User: The target is a DUF2780 domain-containing protein from Spirosomataceae: MKKVFLVFGLLILGLSAQSQSLDGLLDNVMSLQKKGDNAGLSSAISQLSSGIETEANDTGGDFKAGLLSQAANLSKLAPLASSGMVKEGPLKKIINTVKLMLGANRIGNMLGGGSGLIGKAAALKSGLSLMQGGSSILGSKSGGLNDLIGGAMGNVNKLDGGGLAAKAAEKALPSQLGGILSMAKGIL

The starting binder is a nanobody: QLQLQESGPGLVKPSETLSLTCTVSGGSVGSILYSWGWIRQPPGKGLEWIGHIYFDGKTYYNPSLENRVTISVDTSKNQFSLKLSSVTAADTAVYYCARGPIIWDLIDADSFDYRGQGTLVTVSS

This is the structural model for those sequences.
């Protein structure tokens, strides 16, 4: 990974011709608002709206309708952002709500797919990290959700290691993930 | 299935406080997905946003009214309320309670997704 940075200049030229990933946009959108980059913020918000709509329609899941609703809300923000009218507080609310919903939807789809969880460690970790990032919207109530995520993350980290630890983790995770999803449904 | 119902006096004397309650059924005022607010339509005029409240208790008010308005929520009754003090004849309007998107403080008064049937409040001596 360290030596990839010398080649990164060529990869950046190639990647600069492509859209940023949905997760990357979610991680970076607040900095565009803080910088006052109105055109960049408007573009990022439009890309978020389109990306969420595409993923929700392509993957379905229990949070599909909620994600489509938030995509519609984001599309209304994009022209306001270009005029400098999107304030940090309201933007943070919708971004954190989307993180929570998107992470929950991805985890629910992986859990409901009927196959085991072996081999899904990276995807589960990404979904749980999205939910952890979005949980700040809950303020002082975030501790319960974050505790459940922390417990589940311990088992997710064992899934691709093989042997008895991976099998034990795969057996424990459905209940842990079910508890996380149940809490998400209760607050969403 | 979501229903919002306004209640309160239809006649208020000048200088008194207008007080309305919205009862919510088929949804929860505590949901993090929505904001809950009040709009009004004076006779012969367009809709005017009064203000709204979020699940965390934060309120946002129309700057023209903010010195006279209080919005509050009672989660135990699944209700939210409006108080508008020191009313004059200019405050005569049809008042609606409404549910809006989490970003309602950034968009127009007509960006709500559900509203009540409305209640006429007349300010008259």
């Amino acid at each position: 990974m360290k030596k990839v940075f010398l080649v990164f200049g060529l990869l950046i030229l190639g990647l600069s011709a492509q859209s940023q990933s949905l997760d990357g946009l979610l991680d970076n959108v607040m900095s565009l608002q803080k910088k006052g980059d109105n055109a960049g913020l408007s573009s990022a918000i439009s890309q978020l709206s389109s990306g969420i709509e595409t993923e929700a329609n392509d993957t379905g899941g229990d949070f599909k309708a909620g994600l489509l609703s938030q995509a519609a809300n984001l599309s209304k923000l994009a022209p306001l952002a270009s005029s400098g009218m999107v304030k940090e507080g309201p933007l943070k609310k919708i971004i954190n709500t989307v993180k929570l919903m998107l992470g929950a939807n991805r985890i629910g789809n992986m859990l409901g797919g009927g196959s085991g969880l072996i081999g899904k460690a990276a995807a589960l970790k990404s979904g749980l990290s999205l939910m952890q990032g979005g949980s700040s919207i809950l303020g002082s109530k975030s501790g319960g959700l974050n505790d459940l995520i922390g417990g589940a993350m311990g088992n997710v980290n064992k899934l691709d290691g093989g042997g008895l630890a991976a099998k034990a983790a795969e057996k424990a995770l459905p209940s842990q993930l079910g508890g996380i999803l149940s809490m998400a449904k209760g607050i969403l | 299935q979501l229903q919002l119902q306004e209640s309160g006096p239809g006649l208020v004397k000048p200088s008194e406080t207008l007080s309305l309650t919205c009862t919510v059924s088929g949804g929860s005022v505590g949901s993090i997905l929505y904001s809950w607010g009040w709009i009004r339509q004076p006779p012969g005029k367009g809709l005017e946003w009064i203000g709204h409240i979020y699940f965390d208790g934060k309120t946002y008010y129309n700057p023209s009214l903010e010195n006279r308005v209080t919005i509050s929520v009672d989660t135990s009754k699944n209700q939210f309320s409006l108080k508008l003090s020191s009313v004059t004849a200019a405050d005569t309007a049809v008042y609606y309670c409404a549910r809006g998107p989490i970003i309602w403080d950034l968009i127009d008064a007509d960006s709500f997704d559900y509203r009540g049937q409305g209640t006429l409040v007349t300010v008259s001596s």

Where does it sit?

Reply: It covers a mostly helical patch, including target N73, L77, P90, K93, I94, M101 and I137, with L188 at the chain's end. Binder CDR1 lies by target L188, CDR2 by I137, and CDR3 across L77 and P90. Numbering is sequential along each chain, not an antibody scheme. Nothing here is measured: structures and binding effects alike are predictions.

User: Call the best design at each point the parent. What does I to V at position 103 do?

Reply: It gives a predicted loss. In the parent, this CDR3 isoleucine rests against target N73, L77 and I94. Valine is one carbon smaller and may fill that space less well, though the variant has no reliable pose.

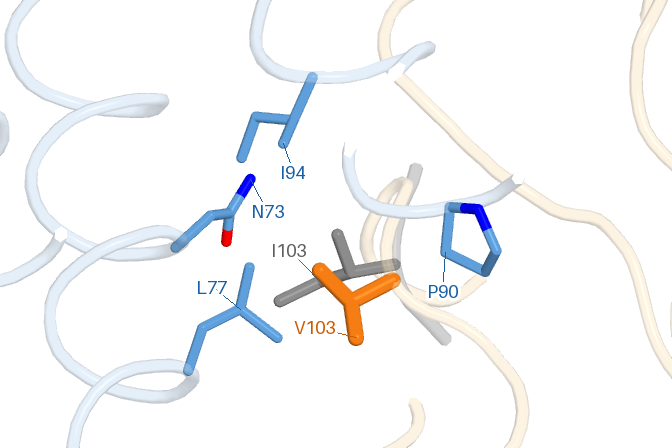
I to V at position 103, with the old side chain gray, the new one orange, and target N73, L77, P90 and I94 blue. Each close-up shows one of several predicted models, with close polar atoms joined by dashes; the text counts only contacts that most of the models share.

User: And I to P at position 107?

Reply: That is also a predicted loss. Binder I107 only grazes target L80, so the cost may come from proline restricting the CDR3 backbone. The variant's placement is uncertain.

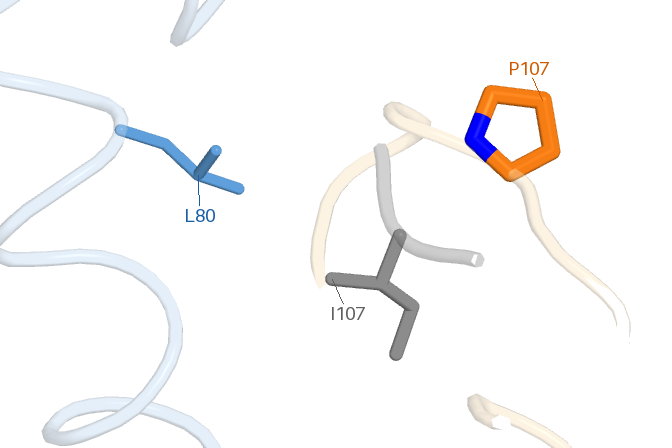
I to P at position 107, overlaid on the parent's pose near target L80.

User: What about L to D at position 106?

Reply: A predicted loss follows. Binder L106, in CDR3, lies against target L77 and P90. No dependable pose emerges for the variant, but burying a charge on that nonpolar surface is probably costly.

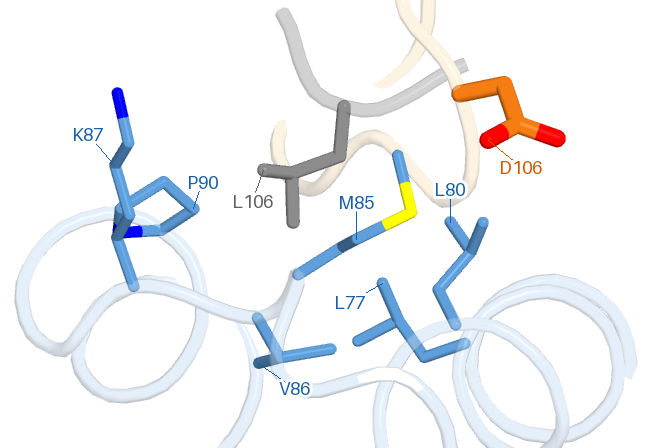
L to D at position 106, overlaid on the parent's pose near target L77 and P90.

User: How does I to V at position 32 fare?

Reply: The prediction is essentially unchanged, and the parent stays. Binder I32, in CDR1, touches target L188. Valine keeps the branched, nonpolar character, which may suffice, although its contacts are unresolved.

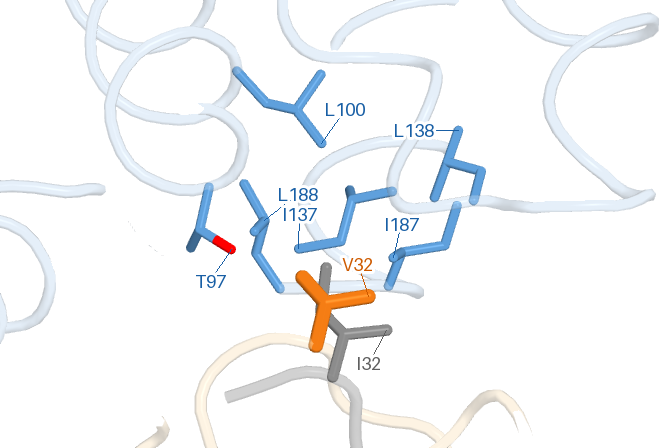
I to V at position 32, near target T97, I187 and L188.

User: And I to R at position 103?

Reply: This is a predicted loss, without a trustworthy pose. A long, charged side chain replaces the one meeting target N73, L77 and I94. Together with the valine variant, it suggests that both isoleucine's size and its hydrophobicity matter.

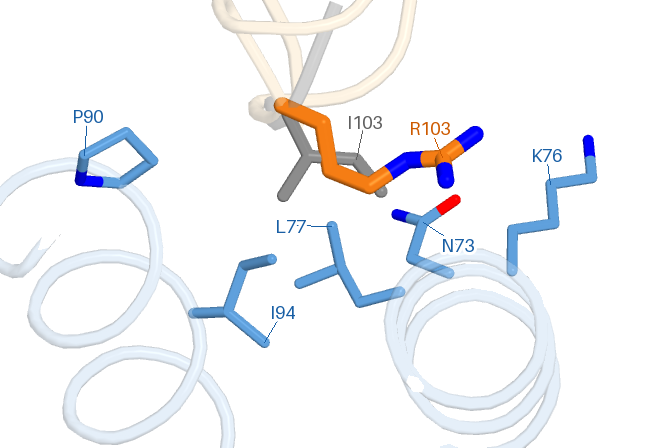
I to R at position 103, near target N73, K76, L77 and I94.

User: What happens with L to Q at position 33?

Reply: It brings a large predicted gain and becomes the parent. The CDR1 leucine leans on target M101 and L188. Glutamine keeps the M101 contact and hydrogen-bonds to the backbone of L188, as binder S31 now does too. The likely benefit is satisfying backbone polar groups, which leucine's side chain cannot do.

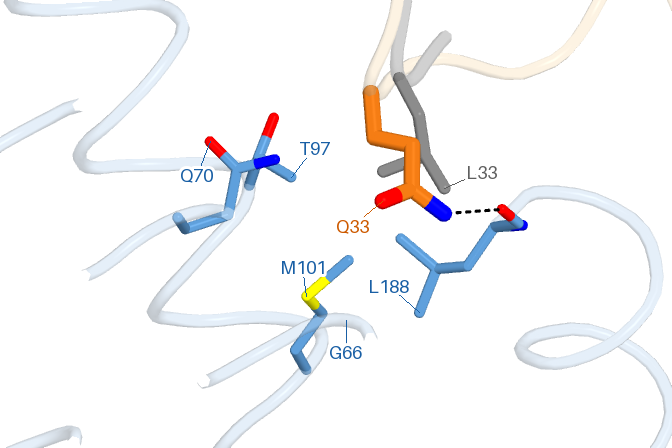
L to Q at position 33, near target M101 and L188.

User: On that parent, what about D to Y at position 56?

Reply: The predicted loss is large. Binder D56, in CDR2, only brushes target K93, and the variant cannot be placed reliably. Losing a negative charge near that lysine may matter, as may the ring's bulk.

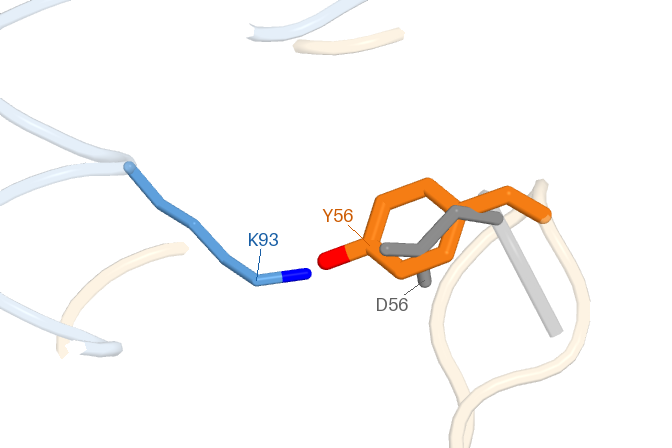
D to Y at position 56, overlaid on the parent's pose near target K93.

User: And F to S at position 55?

Reply: It is predicted to be about neutral, so the parent keeps F55. That CDR2 ring contacts target I137, whereas serine makes no lasting contact. The ring's packing apparently contributes little.

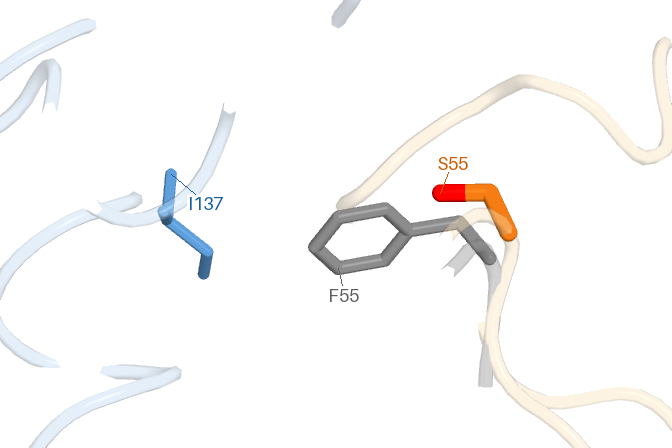
F to S at position 55, beside target I137.

User: What does Y to R at position 54 do?

Reply: It causes a large predicted loss. Binder Y54 lies along target K93. Arginine removes the aromatic surface and could repel the lysine, though there is no firm pose to confirm that.

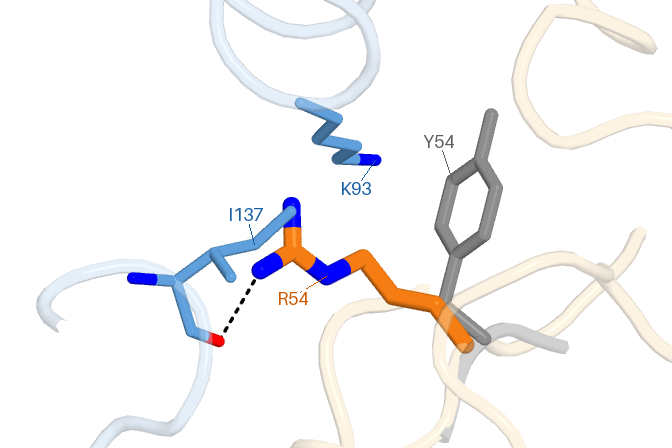
Y to R at position 54, near target K93 and I137.

User: How about I to D at position 32?

Reply: Here too the predicted loss is large. In this parent, I32 nestles against target T97 and L188, and its backbone hydrogen-bonds to that of target I187. Aspartate's placement is unclear, but its charge probably suits this largely nonpolar spot poorly.

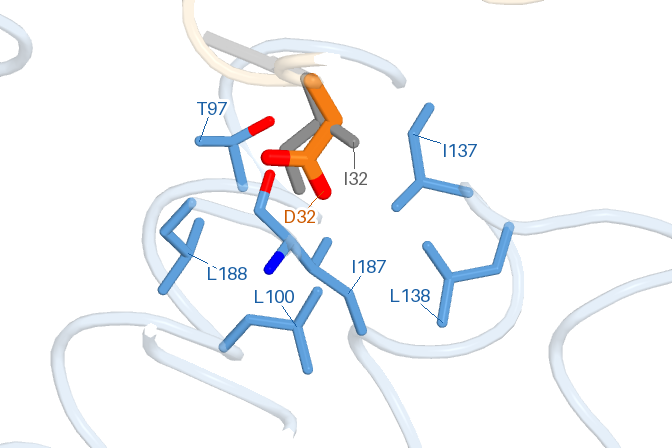
I to D at position 32, overlaid on the parent's pose near target T97, I187 and L188.

User: And P to G at position 101?

Reply: The result is a predicted loss. Binder P101 hardly reaches target N73, and glycine holds no stable contact, but binder I103 also loses touch with target I94. Proline may help by holding CDR3 in shape for its neighbors.

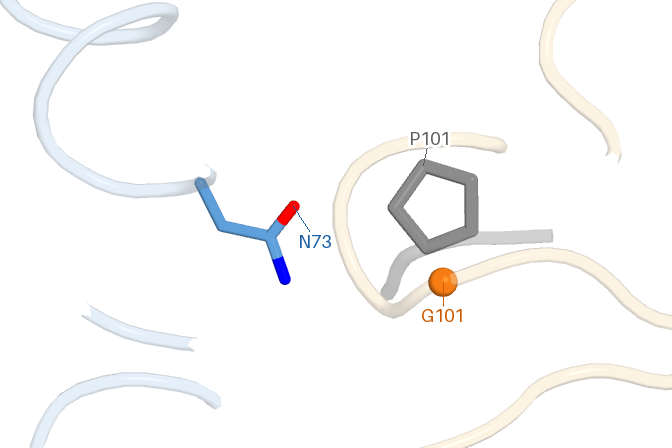
P to G at position 101, near target N73.

User: What about I to L at position 32?

Reply: It comes out as a predicted loss. Leucine keeps the backbone bond to target I187 and the contact with L188, but trades target T97 for packing against L138 and I187. Binder Q33 also gains packing against target L188. The contacts alone do not explain the loss; branching next to the backbone, shared by isoleucine and valine, may fit better.

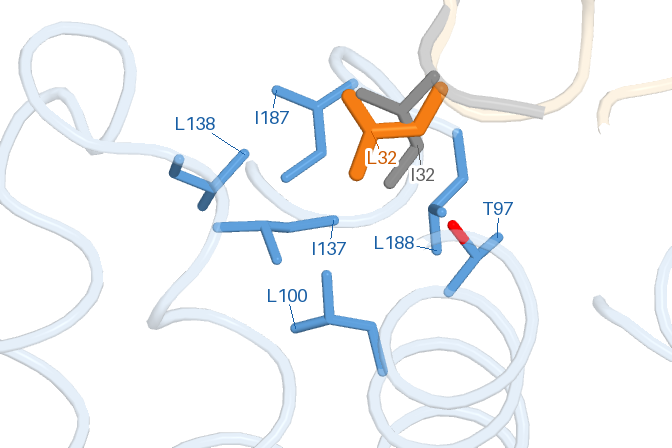
I to L at position 32, near target T97, L138, I187 and L188.

User: And Y to N at position 60?

Reply: A large predicted gain makes this variant the parent, with Q33 retained. Neither residue at this CDR2 position steadily touches the target. In CDR3, binder I102 picks up target P90, binder L106 shifts from target P90 to L80, and binder I103 loses target I94. The effect seems indirect, and these shifts do not establish its cause.

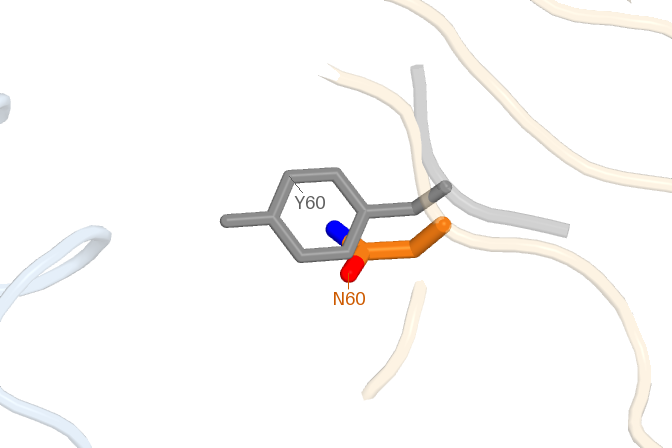
Y to N at position 60, with no target residue close enough to draw.

User: What does L to M at position 106 do?

Reply: It yields a predicted gain and joins Q33 and N60 in the parent. Leucine at this stage contacts target L80, while methionine reaches target L77, V86, K87 and P90. Binder I32 also picks up target I137. Methionine is nonpolar, unlike aspartate, and its flexible, unbranched chain plausibly follows this surface better than leucine does.

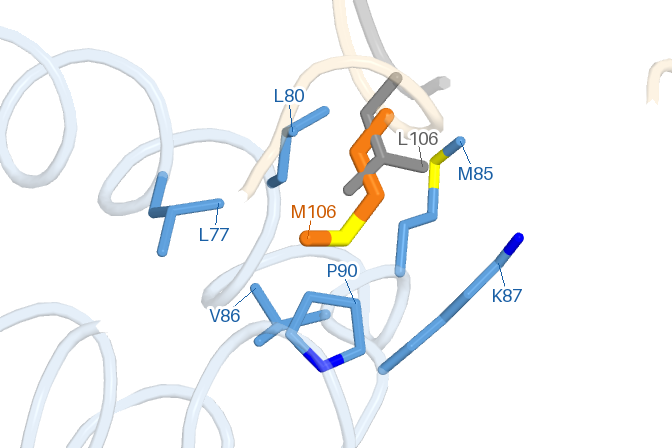
L to M at position 106, near target L77, L80, V86, K87 and P90.

User: How does I to Y at position 32 fare?

Reply: It produces a large predicted loss. Binder I32 now sits among target T97, I137 and L188, still backbone-bonded to I187. Tyrosine may be too bulky for that space, though the variant's pose is unreliable.

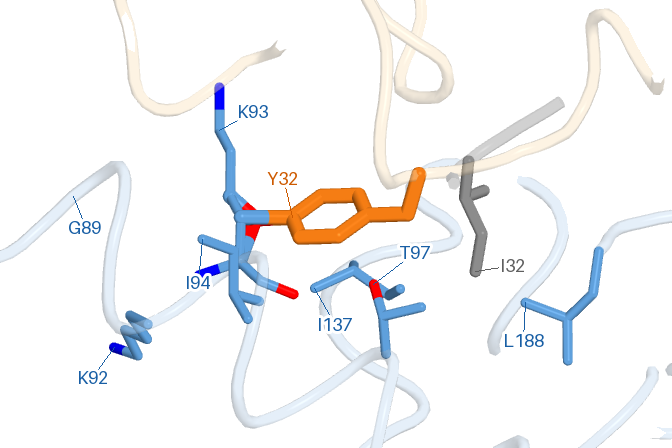
I to Y at position 32, near target K93, T97, I137 and L188.

User: And Q to G at position 33?

Reply: The predicted loss is again large, with no dependable pose. Glycine removes the side chain that touches target M101 and bonds to the backbone of target L188. It may loosen CDR1 as well.

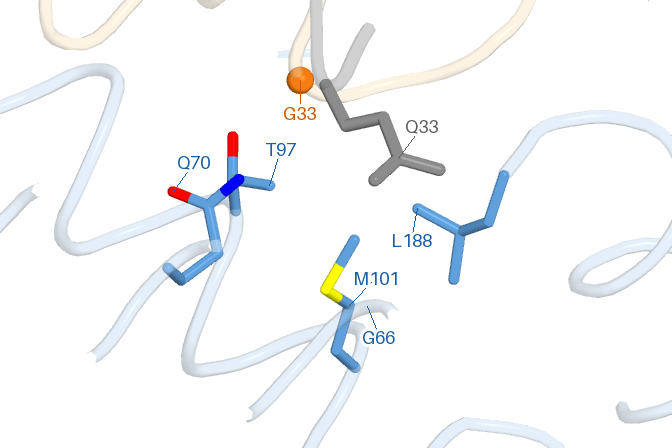
Q to G at position 33, near target M101 and L188.

User: What about F to Y at position 55?

Reply: No clear change is predicted, so the parent stands. Packing against target I137 gives way to a hydrogen bond with its backbone, and binder I32 gains target L138. As with serine, this suggests a tolerant position.

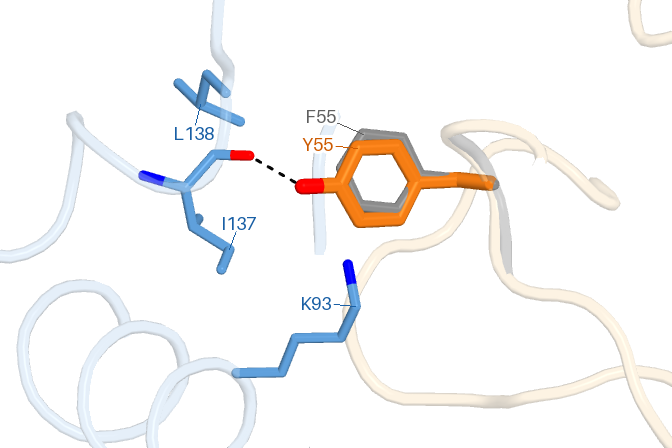
F to Y at position 55, near target K93, I137 and L138.

User: Which design is best overall?

Reply: The one combining L to Q at position 33, Y to N at position 60 and L to M at position 106. It shows a large predicted gain over the start, with a confidently modelled interface.

Its sequence is: QLQLQESGPGLVKPSETLSLTCTVSGGSVGSIQYSWGWIRQPPGKGLEWIGHIYFDGKTNYNPSLENRVTISVDTSKNQFSLKLSSVTAADTAVYYCARGPIIWDMIDADSFDYRGQGTLVTVSS

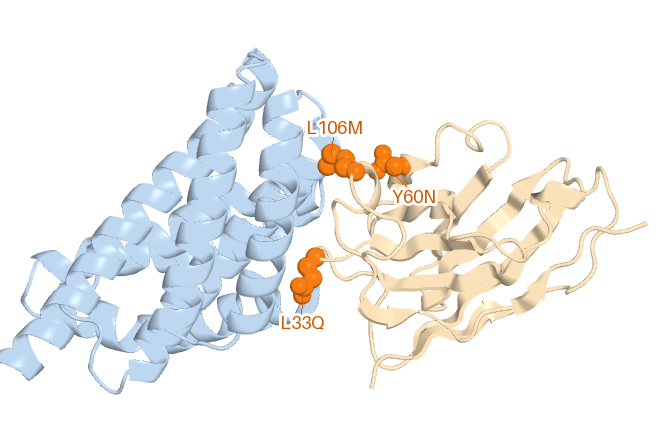
The final complex, with the target pale blue, the binder pale orange, and side chains that differ from the start as orange spheres.

User: What does this target want from a binder?

Reply: In CDR1, the predictions favor hydrogen bonds from binder S31, I32 and Q33 to the target backbone at I187 and L188. Position 33 does best with glutamine, which both packs and bonds. Position 32 suits a compact, nonpolar residue branched next to the backbone.

In CDR2, they favor aromatic Y54 and acidic D56 around target K93, with D56 forming a salt bridge in the final model. Asparagine is preferred to tyrosine at position 60, while position 55 tolerates serine or tyrosine.

In CDR3, they favor nonpolar I102, I103, M106 and I107 over the target surface spanning K76, L77, P90 and I94, probably supported by binder P101. Binder D105 adds a modelled salt bridge to target K87, though no variant tests it or binder I102.

The predictions argue against charge at binder positions 32, 103 and 106, leucine or tyrosine at 32, valine at 103, arginine at 54, tyrosine at 56, glycine at 33 or 101, and proline at 107.